A lysine, long and positively charged, stands on one of the two helices that form the binding site of this target, a predicted Fe-Mo cluster-binding protein of the NifX family from Clostridiaceae.

Target sequence: MKIAVPSEHQTLNAEVCPSFGRAPFYVIYDSENKTTDYLQNTAAGSQGGAGVQAAQFIVDQQVEAIITPRCGKNAAAVVQEAGIKLYRSISGSIENNLKAFEEQRLSLLEEIHAGFHRHGGR

Starting minibinder, 68 residues: NEDLEEELRELIEMFKYIIRMAREFLRSGGSSSRERRRMLRRIIRLMRVLRREMIEFLRELAEEAEQQ

The two are predicted to dock like this:
């Protein structure tokens, strides 16, 4: 299983980057092979639409899960359309988050309730 | 409405991105058939997302018009 994690740095000791679409890097962890790759996010410098472009970049990596503290509505729609599950990150390092994921301790990223849409800050 | 304006801007940016990929596809005559099919699947998937999000946005506009 391949997992993507937004990262400010090319290390597992960093915290999960809070900016999904503009993170400089993604950690790509392969849990089957126990291997880690660091990919530069080609969407990080985009003038607009970075979230959707980053989402498509991740889809192209054929990951099955993403660990992030937040994800924009349209970016989430893109990755979910490709069958990728979004998990809410926890405090601590990317390594700690990957361990928590493998131990099934992460929750799915909370979403707006289906069929229910609130405007004006709801 | 600022929230609706921002949502529209995001949809516009998604559409611009899809158009760029369509142009790339038109320029890809030298690529393999497998690569060209992969490009098309990517475009179609994004278009499905855009269609769904645009319909949702239009429903929000209709709700705002009824509540004026």
């Amino acid at each position: 299983m391949k997992i993507a994690v937004p990262s400010e740095h090319q290390t597992l000791n960093a915290e999960v980057c809070p900016s999904f679409g503009r993170a400089p890097f993604y950690v790509i962890y392969d849990s089957e092979n126990k291997t880690t790759d660091y990919l530069q996010n080609t969407a990080a410098g985009s003038q607009g639409g970075a979230g959707v472009q980053a989402a498509q970049f991740i889809v192209d990596q054929q990951v099955e899960a993403i660990i992030t503290p937040r994800c924009g509505k349209n970016a989430a729609a893109v990755v979910q359309e490709a069958g990728i599950k979004l998990y809410r990150s926890i405090s601590g390092s990317i390594e700690n988050n990957l361990k928590a994921f493998e131990e099934q301790r992460l929750s799915l990223l909370e979403e707006i309730h289906a069929g229910f849409h609130r405007h004006g800050g709801r | 409405n600022e929230d609706l304006e921002e949502e529209l801007r995001e949809l516009i940016e998604m559409f611009k991105y899809i158009i760029r990929m369509a142009r790339e596809f038109l320029r890809s005559g030298g690529s393999s058939s497998r690569e060209r099919r992969r490009m098309l699947r990517r475009i179609i998937r994004l278009m499905r997302v855009l269609r769904r999000e645009m319909i949702e946005f239009l429903r929000e506009l209709a709700e705002e018009a009824e509540q004026q």

At the start, the binder's first helix meets target Gly48, Gly49, Val52, Gln53, Gln56 and Asn74, while its second covers target Ala77, Val78, Glu81 and Ala82. Both form salt bridges with that lysine, Lys73. All structures and effects on binding here are computed, so they are plausible estimates rather than measurements. Every mutation is in the binder, and each mutant is built from and compared with the running best.

Problem: Does Asp3 to Glu affect how the binder binds the target?

Solution: It is not predicted to. Asp3 has no stable partner, and the longer Glu only grazes target His119. The starting design remains the running best.

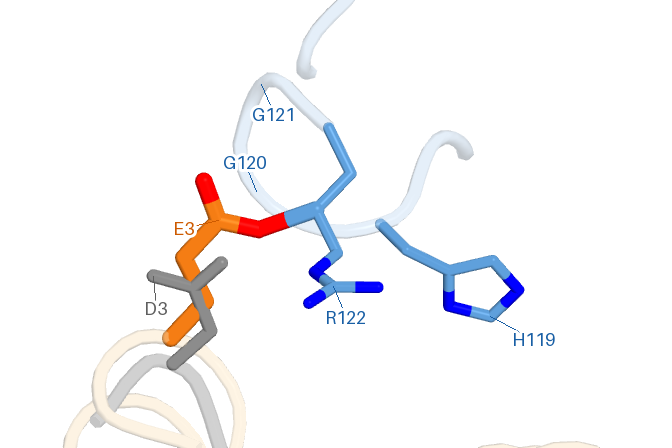
Asp3 to Glu near target His119 through Arg122, with the old side chain gray, the new one orange and target residues blue. Throughout, dashed lines are the polar contacts of just the one model drawn; a bond that most other predictions lack is treated as absent in the text.

Problem: What effect does Glu53 to Gln have on affinity?

Solution: Predicted affinity increases, and this mutant becomes the running best. On the second helix, Glu53 forms a salt bridge with target Lys73. The neutral Gln instead hydrogen-bonds to target Asn74 and rests against Ala77, while binder Glu60 takes over the lysine. The gain probably comes from adding contacts while still pairing that charge.

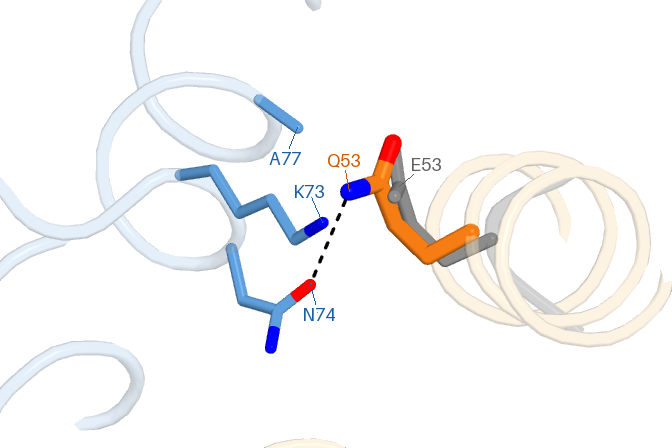
Glu53 to Gln beside target Lys73, Asn74 and Ala77.

Problem: Does the mutant with Leu46 to Phe and Glu60 to Arg weaken or strengthen the association?

Solution: It weakens the modelled association and is set aside. Phe46 keeps the leucine's contact with target Val78 and adds Glu81, but Arg60 puts a positive charge near target Lys73 in place of a salt bridge. The binder shifts. Repulsion is a likely cause, though the bulkier Phe may contribute.

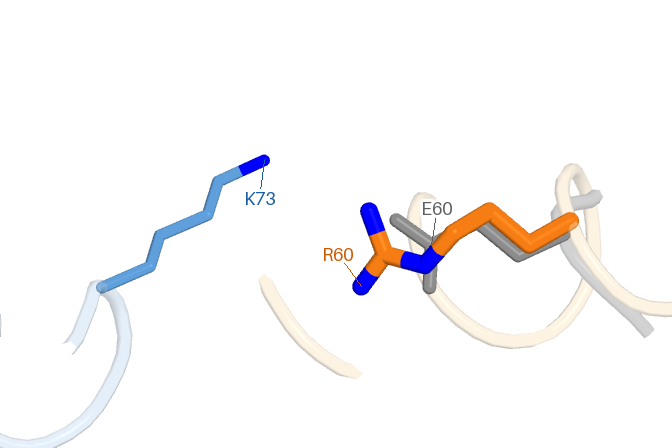
Glu60 to Arg near target Lys73, with the old binder overlaid on the new pose.

Problem: Is binding better after Met14 to Leu and Arg48 to Gln, or not?

Solution: No, it is predicted to be worse. Met14, on the first helix, lies against target Val52 and Asn74, whereas the branched Leu only skims them and Val78. Gln48 gives up the arginine's faint contact with target Glu81. The binder moves, and its Tyr17 leaves target Val52 and Gln53. Looser packing may be responsible, but neither mutation is tested alone.

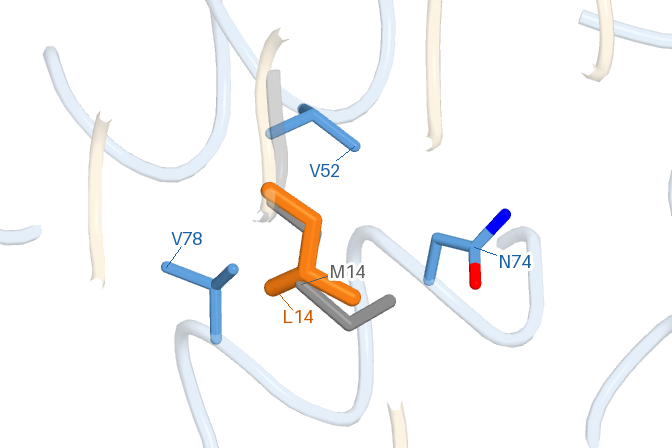
Met14 to Leu near target Val52, Asn74 and Val78, with the old binder overlaid on the new pose.

Problem: Does Tyr17 to Phe affect binding?

Solution: Apparently not, in the prediction, so Tyr stays. Both rings sit against target Val52, Gln53 and Gln56, which suggests that the hydroxyl adds little at this first-helix position.

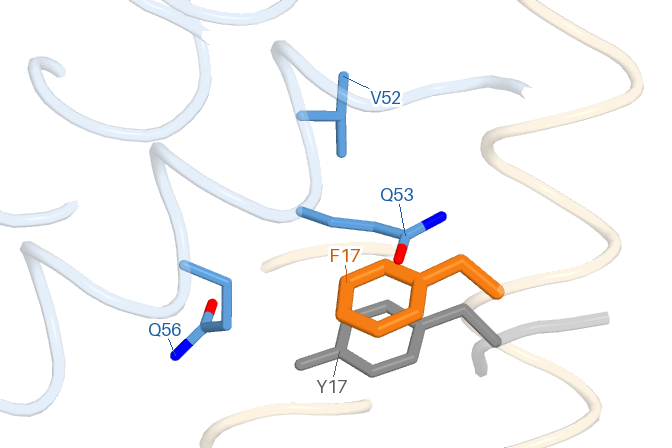
Tyr17 to Phe beside target Val52, Gln53 and Gln56.

Problem: What does Glu13 to Asp do to affinity?

Solution: It has no discernible effect on computed affinity and is not kept. Both acids lie against the target's loop at Gly48 and Gly49. The shorter Asp adds a hydrogen bond to the Gly49 backbone, without evident benefit.

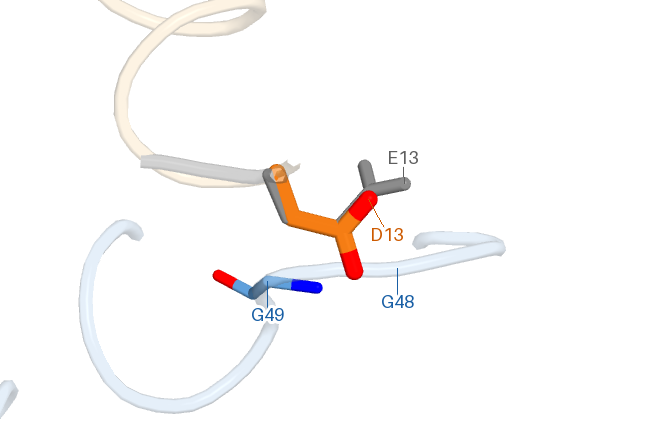
Glu13 to Asp beside target Gly48 and Gly49.

Problem: Do Glu13 to Gln and Tyr17 to Phe together weaken or strengthen the association?

Solution: They greatly weaken the predicted association. Gln13 still meets the target's two glycines, but Phe17 loses target Val52, and binder Arg20 gains a hydrogen bond to target Gln53. Since Phe17 alone is tolerated, suspicion falls on the lost charge at position 13 or on the combination. The contacts do not explain so large a drop.

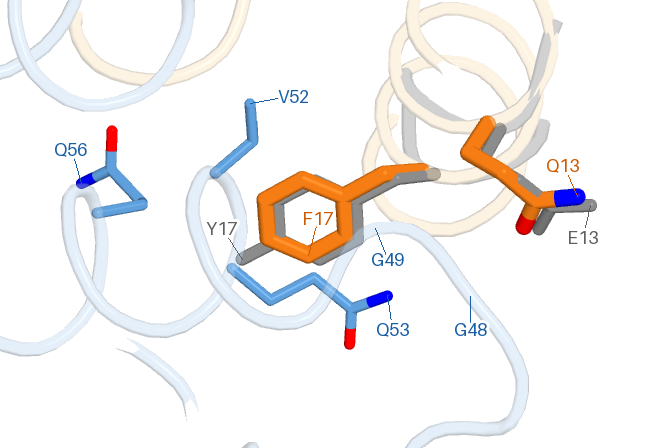
Glu13 to Gln and Tyr17 to Phe with target Gly48, Gly49, Val52, Gln53 and Gln56.

Problem: Is binding better after Leu11 to Gln and Glu60 to Asp?

Solution: No, it is expected to be far worse. Gln11 loses the leucine's light touch on target Asn74, and Asp60 loses the salt bridge to target Lys73, perhaps because it is too short. The binder shifts, taking its Glu13 off the glycine loop. A polar residue at position 11 might also disturb the binder's own packing.

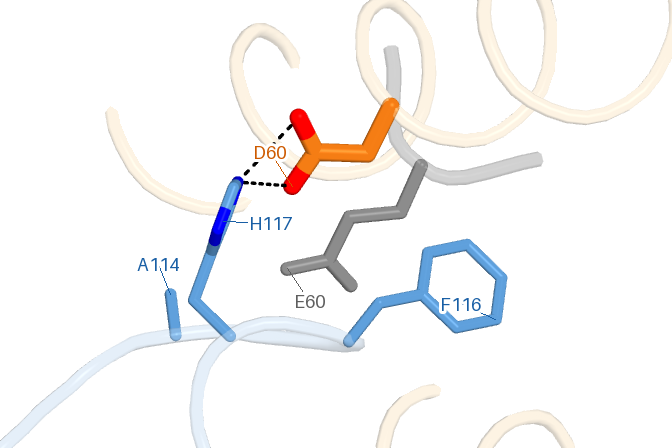
Glu60 to Asp with target Ala114, Phe116 and His117, the old binder overlaid on the new pose.

Problem: Does Glu6 to Arg change how well the binder binds?

Solution: The prediction suggests not, and Glu stays. Neither side chain makes lasting contact with the target, which probably explains why reversing this first-helix charge matters so little.

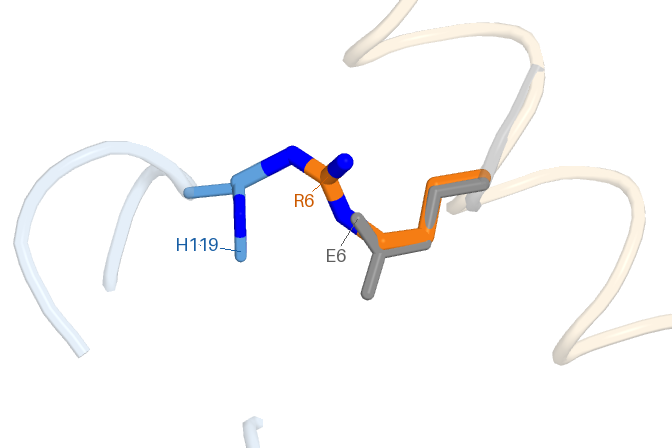
Glu6 to Arg with target His119.

Problem: What effect do Arg52 to Ser and Gln53 to Ser have on affinity?

Solution: Modelled affinity decreases. Ser52 loses the salt bridge to target Glu81, while Ser53 keeps the hydrogen bond to target Asn74 but no longer reaches Ala77. The serines seem too small to replace these side chains, although their separate costs are unknown.

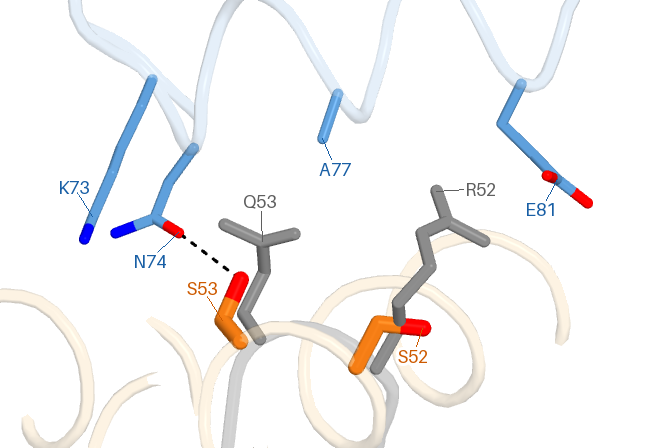
Arg52 to Ser and Gln53 to Ser near target Lys73, Asn74, Ala77 and Glu81.

Problem: With binder Gln53 now in place, does Asp3 to Glu weaken or strengthen the association?

Solution: It is predicted to do neither and is not kept. Here neither acid at the binder's tip holds on to the target.

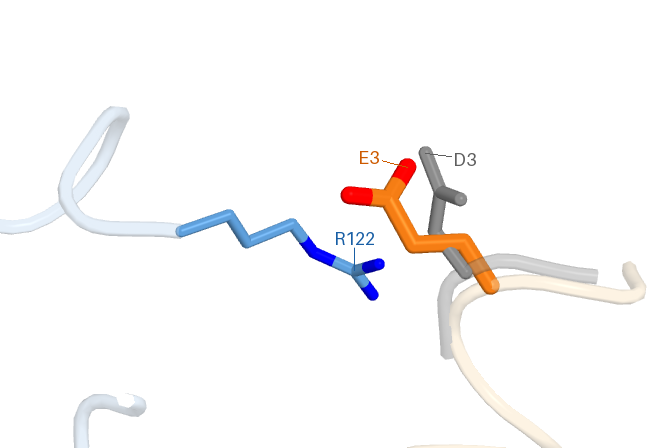
Asp3 to Glu with target Arg122.

Problem: Is binding better after Tyr17 to Trp and Arg45 to His, or not?

Solution: Computed binding is about the same, so the running best stands. Trp17 keeps the tyrosine's partners. His45 retains the arginine's contacts with target Glu81 and Ala82, and also touches Val78 and hydrogen-bonds to its backbone. Losses may offset this, as binder Glu13 leaves target Gly49 and binder Met14 leaves target Asn74.

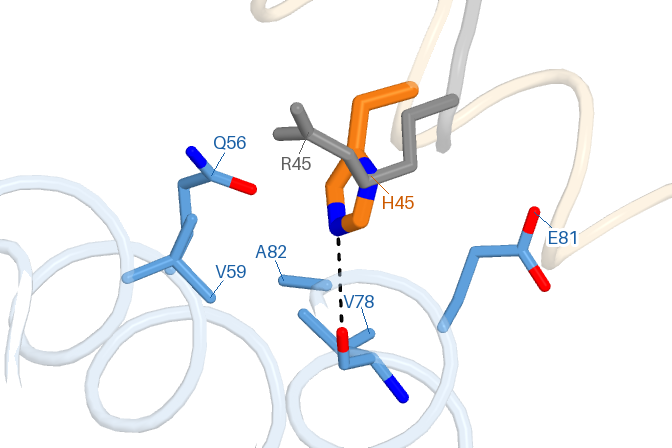
Arg45 to His near target Val78, Glu81 and Ala82.

Problem: Do Glu7 to Ile and Val49 to Tyr affect binding?

Solution: They seem to: predicted binding weakens. Ile7 cannot keep the salt bridge to target Lys73. Val49 nestles among target Ala77, Val78 and Glu81, whereas Tyr lies against Asn74 and Ala77 and hydrogen-bonds to Asn74 and the Lys73 backbone. The binder adopts a different pose, possibly because of the lost charge, the large ring or both.

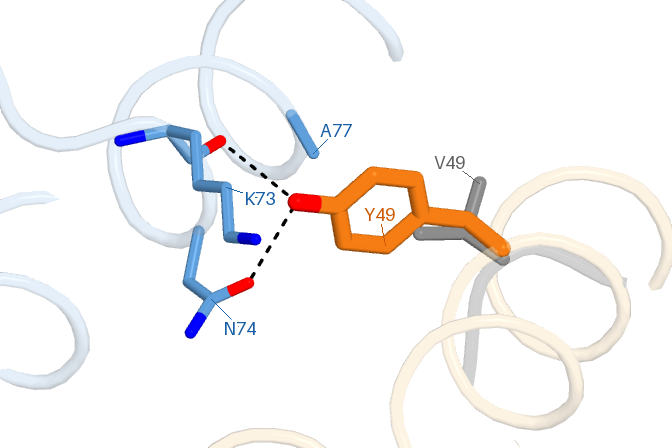
Val49 to Tyr near target Lys73, Asn74 and Ala77, with the old binder overlaid on the new pose.

Problem: What do Glu7 to Val and Glu13 to Tyr do to affinity?

Solution: Predicted affinity falls sharply. In the running best, Glu7 pairs with target Lys73 and Glu13 meets the glycine loop. The mutant cannot be placed reliably, so its contacts are unknown, but one or both acids may help position the first helix.

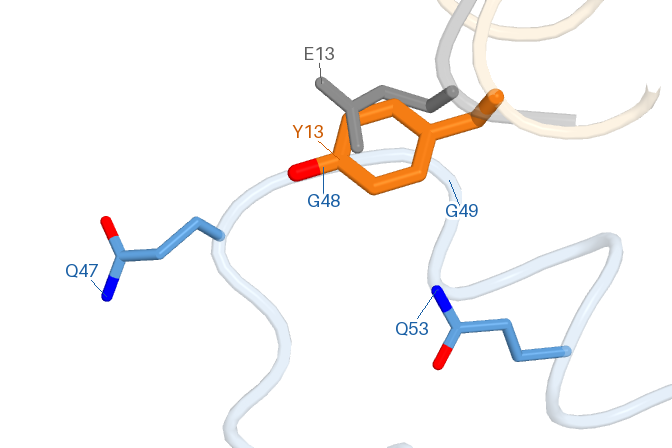
Glu13 to Tyr with target Gln47, Gly48, Gly49 and Gln53.

Problem: Does the mutant with Arg45 to Val and Gln53 to Tyr weaken or strengthen the association?

Solution: It greatly weakens the modelled association. Val45 trades target Ala82 for Val78. Tyr53 keeps the glutamine's partners and adds target Lys73, including a hydrogen bond to its backbone. However, the binder shifts, and its Glu7, Glu10 and Glu13 lose their respective links to target Lys73, Asn74 and Gly48. The new contacts appear to come at the first helix's expense.

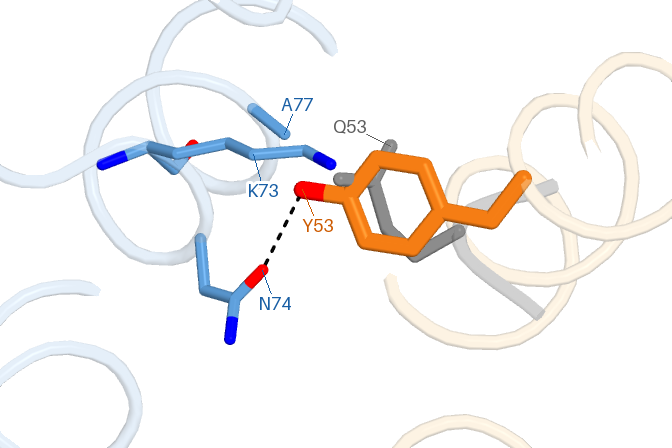
Gln53 to Tyr beside target Lys73, Asn74 and Ala77.

Problem: Is binding better after Met14 to Phe and Arg45 to Phe, or not?

Solution: Yes, it is predicted to be better, and this mutant becomes the running best. Phe14 keeps target Val52 and Asn74, Phe45 keeps target Glu81 and Ala82, and both add Val78, although binder Glu10 loses its hydrogen bond to Asn74. Merely reaching Val78 is no guarantee, since binder His45 and Val45 also do so. The broad nonpolar rings may cover the patch more fully, but neither can be credited alone.

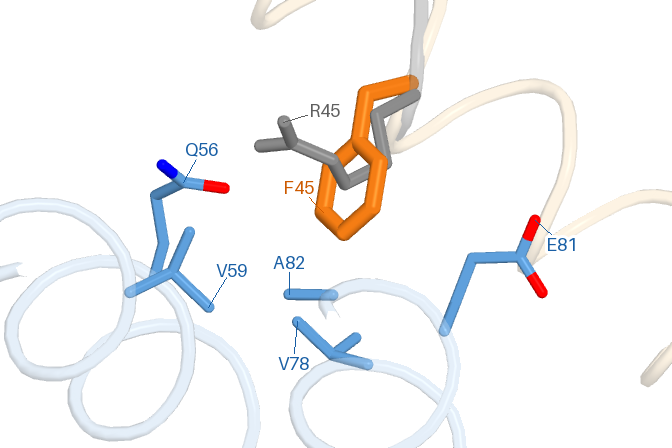
Arg45 to Phe near target Val78, Glu81 and Ala82.

Problem: Does Arg52 to Met affect binding?

Solution: It is not expected to, and Arg stays. Met loses the salt bridge but still leans on target Glu81. Ser52 makes no such contact, so reach may matter more than charge here.

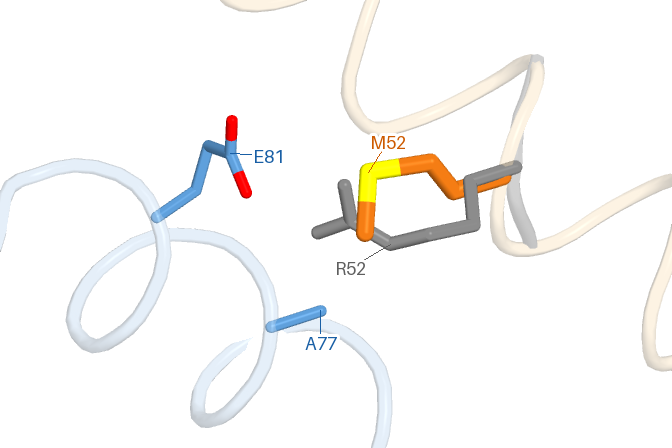
Arg52 to Met beside target Ala77 and Glu81.

The best design overall carries Met14 to Phe, Arg45 to Phe and Glu53 to Gln. It is predicted to bind far better than the start, with a confidently modelled interface.

Final sequence: NEDLEEELRELIEFFKYIIRMAREFLRSGGSSSRERRRMLRRIIFLMRVLRRQMIEFLRELAEEAEQQ

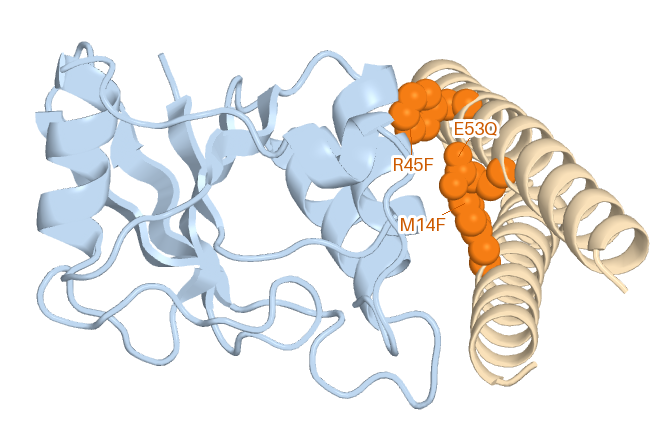
The final complex, with the target pale blue, the binder pale orange and side chains that differ from the start as orange spheres.

The predictions favor a binder that covers target Val52 and Val78 with nonpolar side chains: Phe14 and Phe45 together, an aromatic ring at 17, and Leu46 and a compact Val49 alongside. Around this core they favor binder Glu7 and Glu60 for target Lys73, an acid at 13 against the glycine loop, and Gln at 53 for target Asn74 and Ala77. Binder Arg42 pairs with target Asp60, and binder Arg48 and Arg52 with target Glu81, though Met serves about as well at 52.

The warnings come from paired mutations and are less certain. The predictions disfavor removing the acids at binder positions 7 and 13, shortening or reversing the one at 60, trimming 52 and 53 to Ser, and placing a bulky Tyr at 49 or 53.